Changes to a helical minibinder against a YCII-related protein

Target, a YCII-related domain-containing protein from Pseudomonadota: MTRWVVIFDDNPEMLDVRRKSGAQHLDYLRANSTKILIGGGLRNAPGEPFVGGLWVVEADGRDEIVKLVENDPYYHPEFRSFKILTWGKALEDRTTTL

Starting binder, 79 residues: SGVMTPEELAAKLRAYIAYLQNQLADMKESKKTAEEQIKKNPENRERYKKMYKLLFRLIKDVKADIEETKRALAAVLAQ

Here is the predicted structure of the unmutated complex.
């Protein structure tokens, strides 16, 4: 298992997908919590509309992550793009609760 | 079992109403901040205008979803 980050970049139309599919998306994140360790929405500043999202993922490879992204009720390639990067703690012994 | 009791269904509907009410509050805040950004962020003004127009419509849709879910809850409680 390797740790990855998925960074989502949304166009404004994604706001309607979030309205329509938000509850199903939360169910999806909950069902996949062993791989999608934590996920959340991104805004430019507090209170501003969502502009994207961020996942921290543990997976064996990129192809598995692409499948996780494509099976998400939020998956809309016309409204949302994504970038998959490996990620590691700068301080390896640091833990915290979010 | 795979069939929900009336009590379980009512609890899920109440939770969904609470979820939608939080979504509505968030959309109202986002509409307000997008409107402010239209005025003070000229390089991103068109993006914020588009978000504002969408949020204006989406707020109406979520309000309708809340009312529909409240009617479903009332029907379950009347059984």
């Amino acid at each position: 298992m390797t740790r990855w980050v998925v960074i989502f970049d949304d166009n404004p139309e994604m706001l309607d997908v979030r309205r329509k599919s938000g509850a199903q998306h939360l169910d999806y994140l909950r069902a996949n919590s062993t791989k999608i360790l934590i996920g959340g929405g991104l805004r430019n500043a507090p209170g501003e509309p969502f502009v994207g999202g961020l996942w921290v993922v543990e997976a064996d490879g990129r192809d598995e992550i692409v499948k996780l992204v494509e099976n998400d009720p939020y998956y809309h390639p016309e409204f949302r793009s994504f970038k998959i990067l490996t990620w590691g703690k700068a301080l390896e012994d640091r833990t915290t609760t979010l | 079992s795979g069939v929900m009791t009336p009590e379980e269904l009512a609890a899920k509907l109440r939770a969904y109403i609470a979820y939608l009410q939080n979504q509505l509050a968030d959309m109202k805040e986002s509409k307000k901040t997008a409107e402010e950004q239209i005025k003070k962020n000229p390089e991103n003004r068109e993006r914020y205008k588009k978000m504002y127009k969408l949020l204006f419509r989406l707020i109406k849709d979520v309000k309708a979803d809340i009312e529909e879910t409240k009617r479903a809850l009332a029907a379950v409680l009347a059984q």

The target site combined a helical stretch, including Pro12, Leu15, Asp16 and Arg19, with a loop carrying Arg43, Asn44, Gly47, Glu48 and Pro49. The binder's first helix ran from target Ala23 to that loop, while its second lay along Pro12, Leu15 and Arg19 and also touched the loop. All structures and binding effects were computed, not measured, and may be mistaken. Each variant was built on and compared with the incumbent, the best design so far.

Variant 1. Met51Val and Leu55Arg, in the second helix, were predicted to impair binding severely. Both original residues had packed against target Leu15 and Pro49, with Met51 also reaching Pro12. The variant could not be placed reliably on the target. Shortening one side chain and charging the other plausibly disrupted this nonpolar patch.

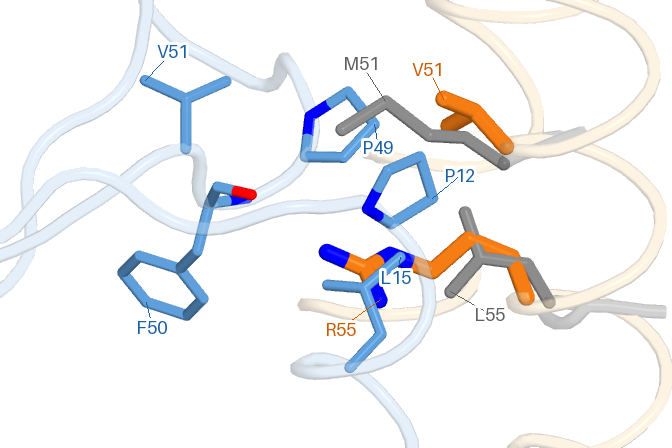
Met51Val and Leu55Arg on the incumbent's pose near target Pro12, Leu15 and Pro49, with old side chains gray, new ones orange and target residues blue. In every panel, a dashed line is a polar contact in that particular model; some don't hold up in repeat predictions, and the text doesn't count them.

Variant 2. With Tyr16His in the first helix and Arg47Tyr in the second, the modelled interaction got weaker. Binder position 16 only grazed target Ala23 either way. Arg47 had hydrogen-bonded to the backbone of target Asp10 and packed on Pro12, whereas tyrosine merely brushed Pro12 and Val51. Losing that anchor seemed the likelier cause.

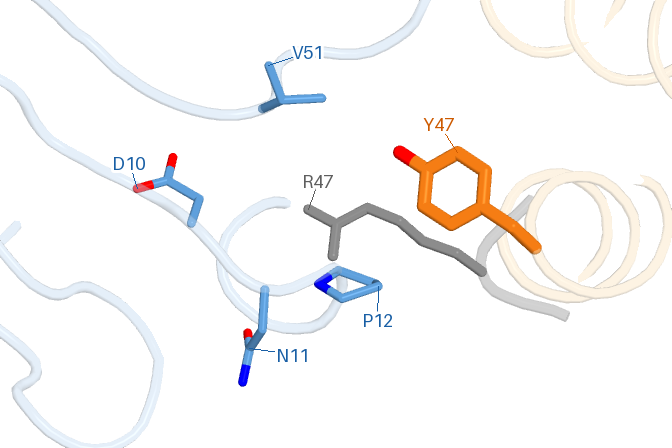
Arg47Tyr beside target Asp10, Pro12 and Val51.

Variant 3. Asp26Ser and Thr33Val, in the first helix, were expected to reduce affinity. Serine replaced a salt bridge to target Arg43 with a hydrogen bond. Valine kept threonine's packing on target Gly47 and Glu48 but lacked the hydroxyl to bond with the Gly47 backbone. Either loss could have mattered.

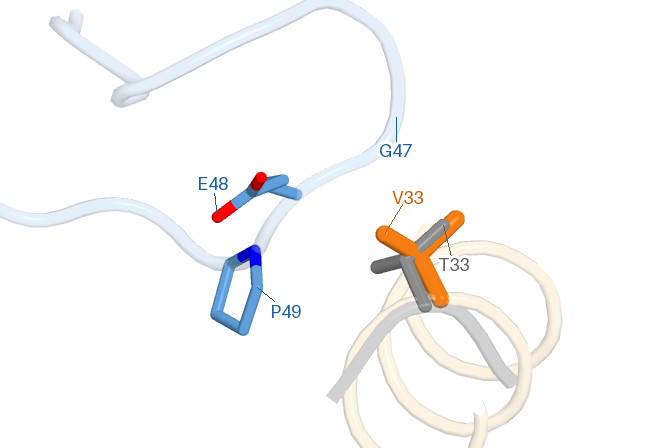
Thr33Val beside target Gly47, Glu48 and Pro49.

Variant 4. Thr33Ala and Leu54Ile, one in each helix, were predicted to be beneficial. Alanine gave up threonine's contacts with target Gly47 but still packed on Glu48, and isoleucine met target Pro12 as leucine had. Binder Asp61 lost its salt bridge to target Arg19. The contacts did not explain the gain, although alanine generally favors helices more than threonine does. This variant became the incumbent.

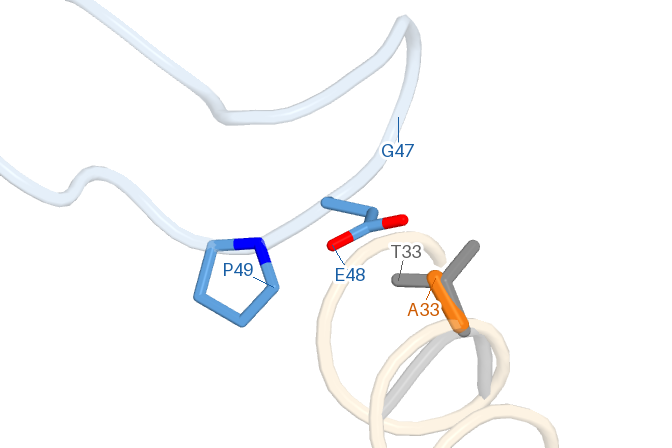
Thr33Ala beside target Gly47, Glu48 and Pro49.

Variant 5. Ala33Val and Gln37Ile, in the first helix, gave what was expected to be a weaker binder. Both positions still packed on target Glu48, and valine added Gly47, which binder Glu29 no longer touched. Two branched, nonpolar side chains may have suited the helix and the neighboring acidic residue poorly.

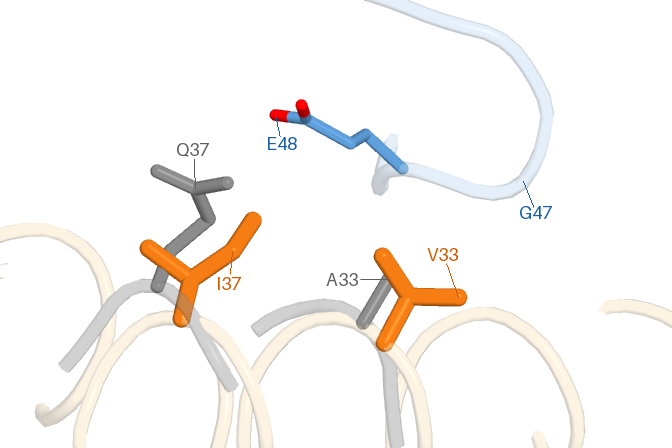
Ala33Val and Gln37Ile beside target Gly47 and Glu48.

Variant 6. Leu58Asn and Asp61Glu, in the second helix, were expected to enhance affinity. Leucine had packed against target Leu15, Asp16 and Arg19. Asparagine kept the Arg19 packing and hydrogen-bonded to both Arg19 and the Leu15 backbone, suggesting that an amide suited this polar spot. Glu61 packed on Arg19 as aspartate had. Binder Ile54 gained contact with target Asp16 and binder Val62 with Arg19, while binder Asp65 lost its Arg19 salt bridge. Both changes were carried forward in the new incumbent.

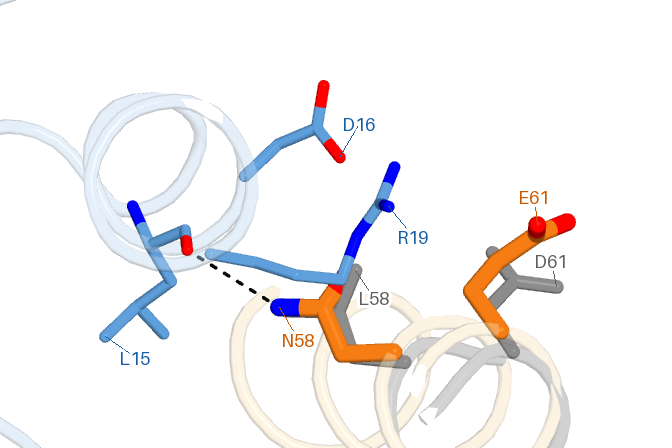
Leu58Asn and Asp61Glu beside target Leu15, Asp16 and Arg19.

Variant 7. Ala33Met in the first helix and Ile54Pro in the second were predicted to be strongly deleterious. Ala33 had touched target Glu48, and Ile54 had covered target Pro12, Glu13, Leu15 and Asp16. No dependable binding arrangement emerged. Proline cannot donate a helical backbone hydrogen bond and probably distorted the helix, though methionine may have contributed.

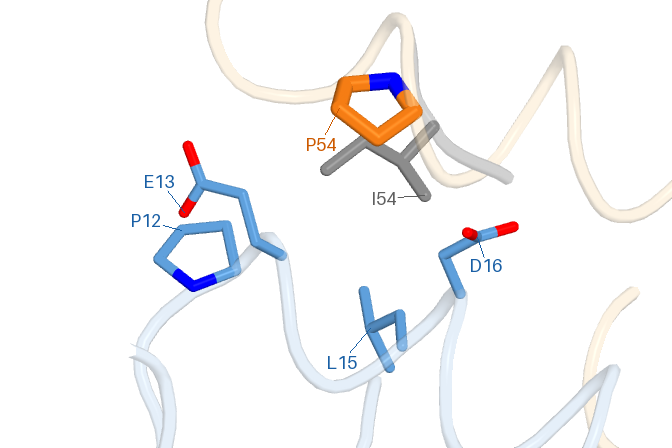
Ile54Pro on the incumbent's pose near target Pro12, Glu13, Leu15 and Asp16.

Variant 8. The modelled interaction got much weaker with Met51Trp and Asn58Ile in the second helix. Tryptophan kept target Pro12 and Pro49 and reached Val51, but lost Leu15. Isoleucine packed on target Leu15 and Arg19 without asparagine's hydrogen bonds. Binder Arg47 also left target Asp10 and Pro12, perhaps displaced by the bulky ring. New salt bridges from binder Glu61 and Asp65 to target Arg19 did not compensate.

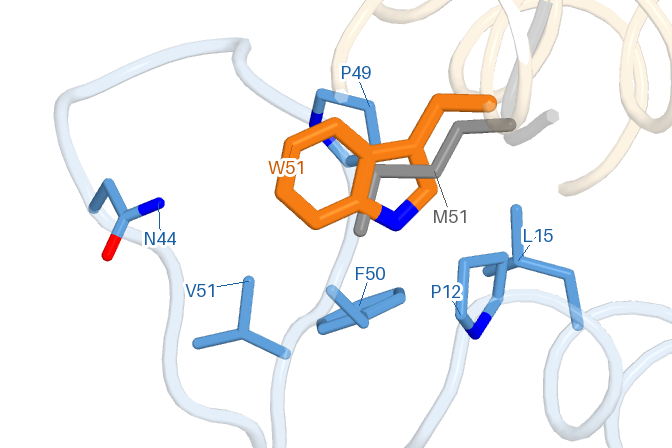
Met51Trp among target Pro12, Leu15, Pro49 and Val51.

Variant 9. Met51Leu and Ile54Arg, in the second helix, were expected to reduce affinity sharply. The original pair had shared target Pro12 and Leu15, but neither replacement held a consistent contact. A long, charged side chain and a branched leucine may have fitted this nonpolar surface poorly, and their effects could not be separated.

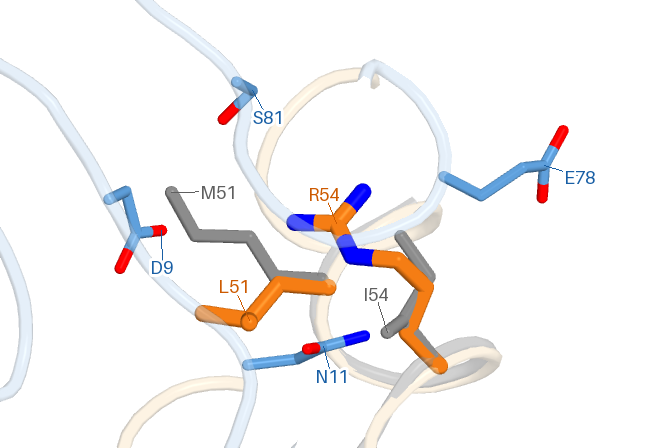
Ile54Arg and Met51Leu, with the incumbent laid onto the variant's pose, near target Asp9, Asn11, Glu78 and Ser81.

Variant 10. Ala34Met in the first helix and Leu55Met in the second were predicted to impair binding greatly. Alanine had scarcely reached target Pro49, whereas Met34 packed on it and Glu48. Met55 kept target Leu15 but lost Pro49, and binder Tyr48 lost its Asn44 hydrogen bond and Glu48 packing on the target loop. The added bulk at position 34 may have crowded out these contacts.

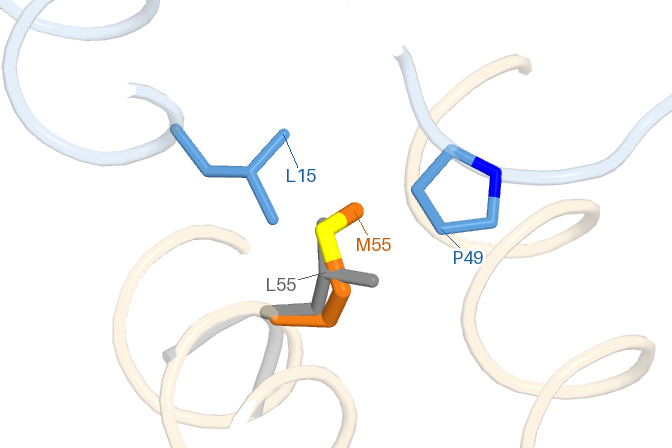
Leu55Met beside target Leu15 and Pro49.

Variant 11. Ser30Phe in the first helix and Tyr48Asn in the second yielded what was expected to be a far weaker binder. Phenylalanine spread over the target loop but sacrificed serine's hydrogen bonds to Arg43 and the Gly47 backbone. Tyrosine had bonded to target Asn44 and Glu48, while the shorter asparagine made no lasting contact. Binder Asp26 also lost its salt bridge to Arg43. Extra packing apparently could not replace this polar network.

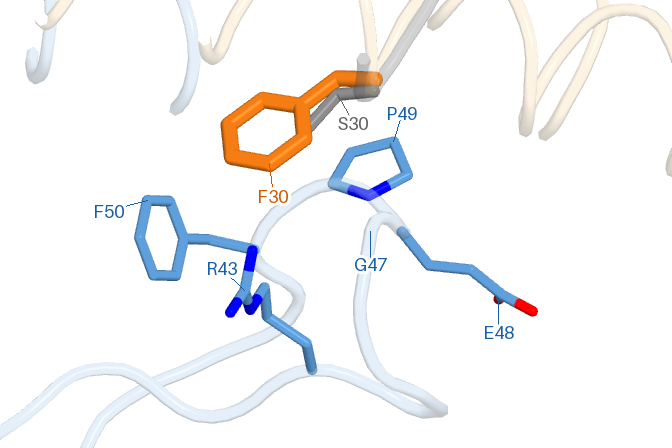
Ser30Phe beside target Arg43, Gly47, Glu48, Pro49 and Phe50.

Variant 12. Ala34His and Glu61Lys, one in each helix, were predicted to be highly deleterious. Ala34 had lain at the edge of target Pro49 and Glu61 against target Arg19, but the variant's position on the target was uncertain. Histidine may have crowded the loop, and lysine may have repelled the arginine.

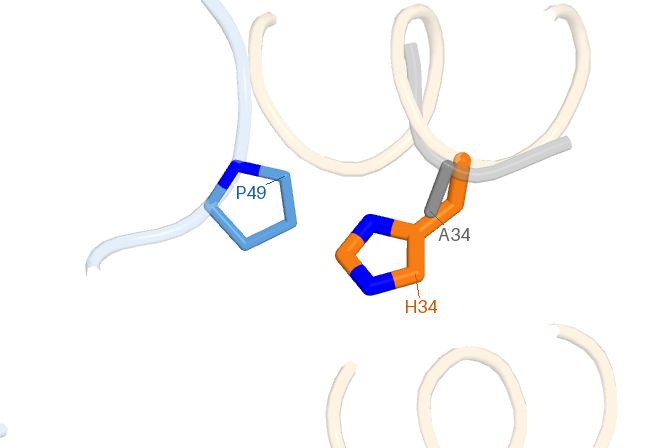
Ala34His on the incumbent's pose near target Pro49.

Variant 13. Glu61Tyr and Val62Ile, in the second helix, were predicted to be about neutral. Tyrosine packed on target Arg19 as glutamate had, while isoleucine touched it more lightly than valine. A negative charge at position 61 therefore seemed dispensable. The incumbent was retained.

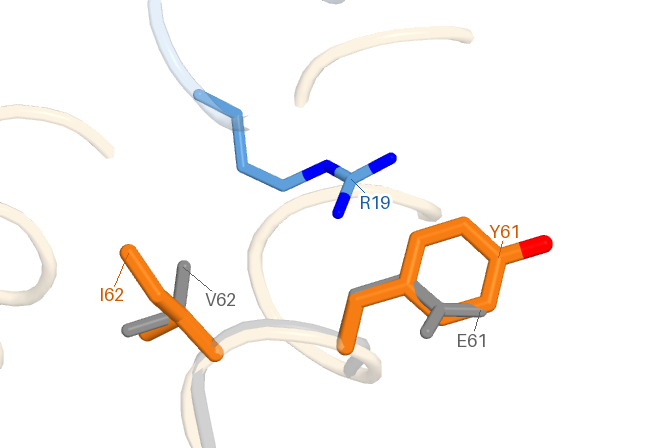
Glu61Tyr and Val62Ile beside target Arg19.

Variant 14. With Asn58Arg and Glu61Asp in the second helix, the modelled interaction weakened considerably. Arginine formed a salt bridge with target Asp16 and still packed on Arg19, but asparagine's hydrogen bonds disappeared. Asp61 traded packing for a hydrogen bond from its backbone to Arg19. Binder Met27 left Arg19, and binder Tyr48 lost contacts with the target loop, suggesting that the interface had shifted.

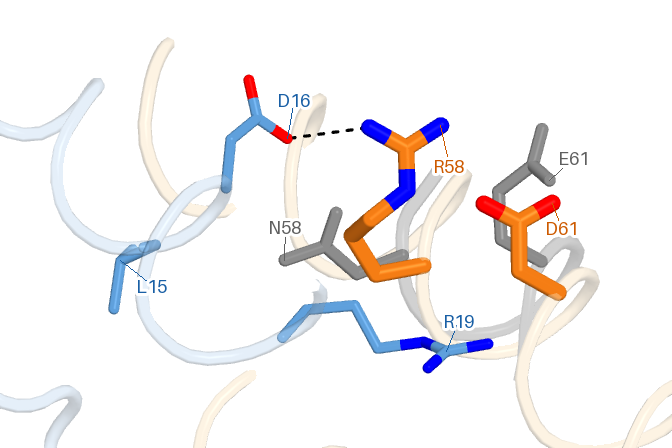
Asn58Arg and Glu61Asp beside target Leu15, Asp16 and Arg19.

Variant 15. Met51Phe and Asn58Ile, in the second helix, were expected to reduce affinity. Phenylalanine preserved methionine's packing on target Pro12, Leu15 and Pro49 and added Val51, while isoleucine again lacked asparagine's hydrogen bonds. Variant 8 differed only at position 51 and fared worse, so phenylalanine appeared better tolerated than tryptophan, perhaps because it spared the contacts of binder Arg47.

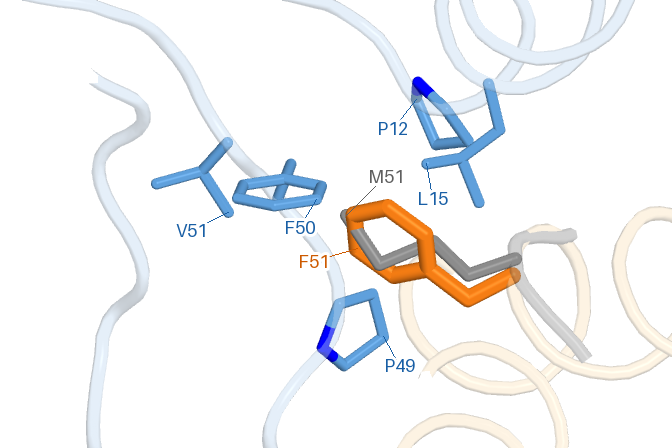
Met51Phe among target Pro12, Leu15, Pro49 and Val51.

Variant 16. Ser30Tyr and Asn58Lys, one in each helix, were predicted to impair binding drastically. Serine had hydrogen-bonded to target Arg43 and Gly47, and asparagine to target Leu15 and Arg19. No trustworthy complex was obtained. A large ring against the loop and a positive charge beside Arg19 were both plausible causes.

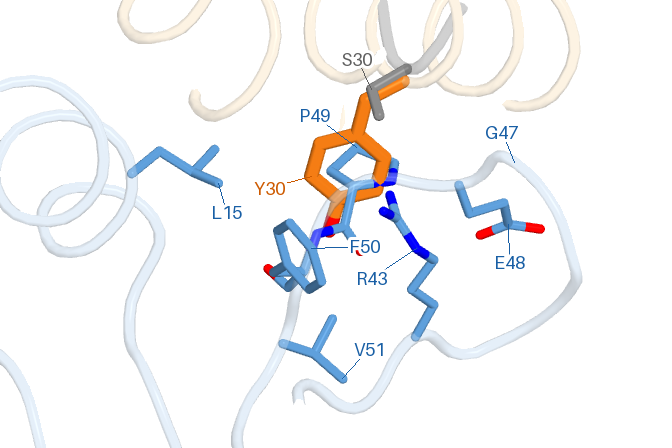
Ser30Tyr on the incumbent's pose near target Arg43, Gly47, Glu48 and Pro49.

The best design was variant 6, carrying Thr33Ala, Leu54Ile, Leu58Asn and Asp61Glu. Its interface was modelled with confidence, and it was expected to be a much stronger binder than the starting design.

Final binder: SGVMTPEELAAKLRAYIAYLQNQLADMKESKKAAEEQIKKNPENRERYKKMYKILFRNIKEVKADIEETKRALAAVLAQ

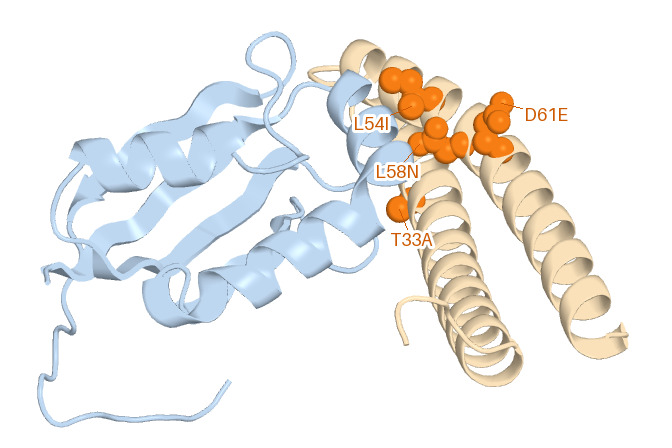
The final complex, with the target pale blue, the binder pale orange and side chains differing from the start as orange spheres.

The predictions favored a nonpolar center bordered by hydrogen bonds, although paired changes left individual contributions uncertain. Binder Met51, Ile54 and Leu55 supplied medium-sized hydrophobic side chains for the patch formed by target Pro12, Leu15 and Pro49. At the target loop, the favored binder residues were an acidic Asp26 and a small, polar Ser30 for Arg43, Tyr48 for Asn44 and Glu48, and alanines at 33 and 34. Binder Arg47 reached the target Asp10 backbone, and the amide of binder Asn58 linked target Leu15 and Arg19. Binder Tyr19 packed around target Ala23 but was never varied.

Position 61 accepted glutamate or tyrosine, and extra salt bridges to target Arg19 did not rescue a variant. The predictions argued against bulk at binder positions 30, 33 and 34, tryptophan at 51, proline at 54, and positive charge at 54, 55, 58 or 61.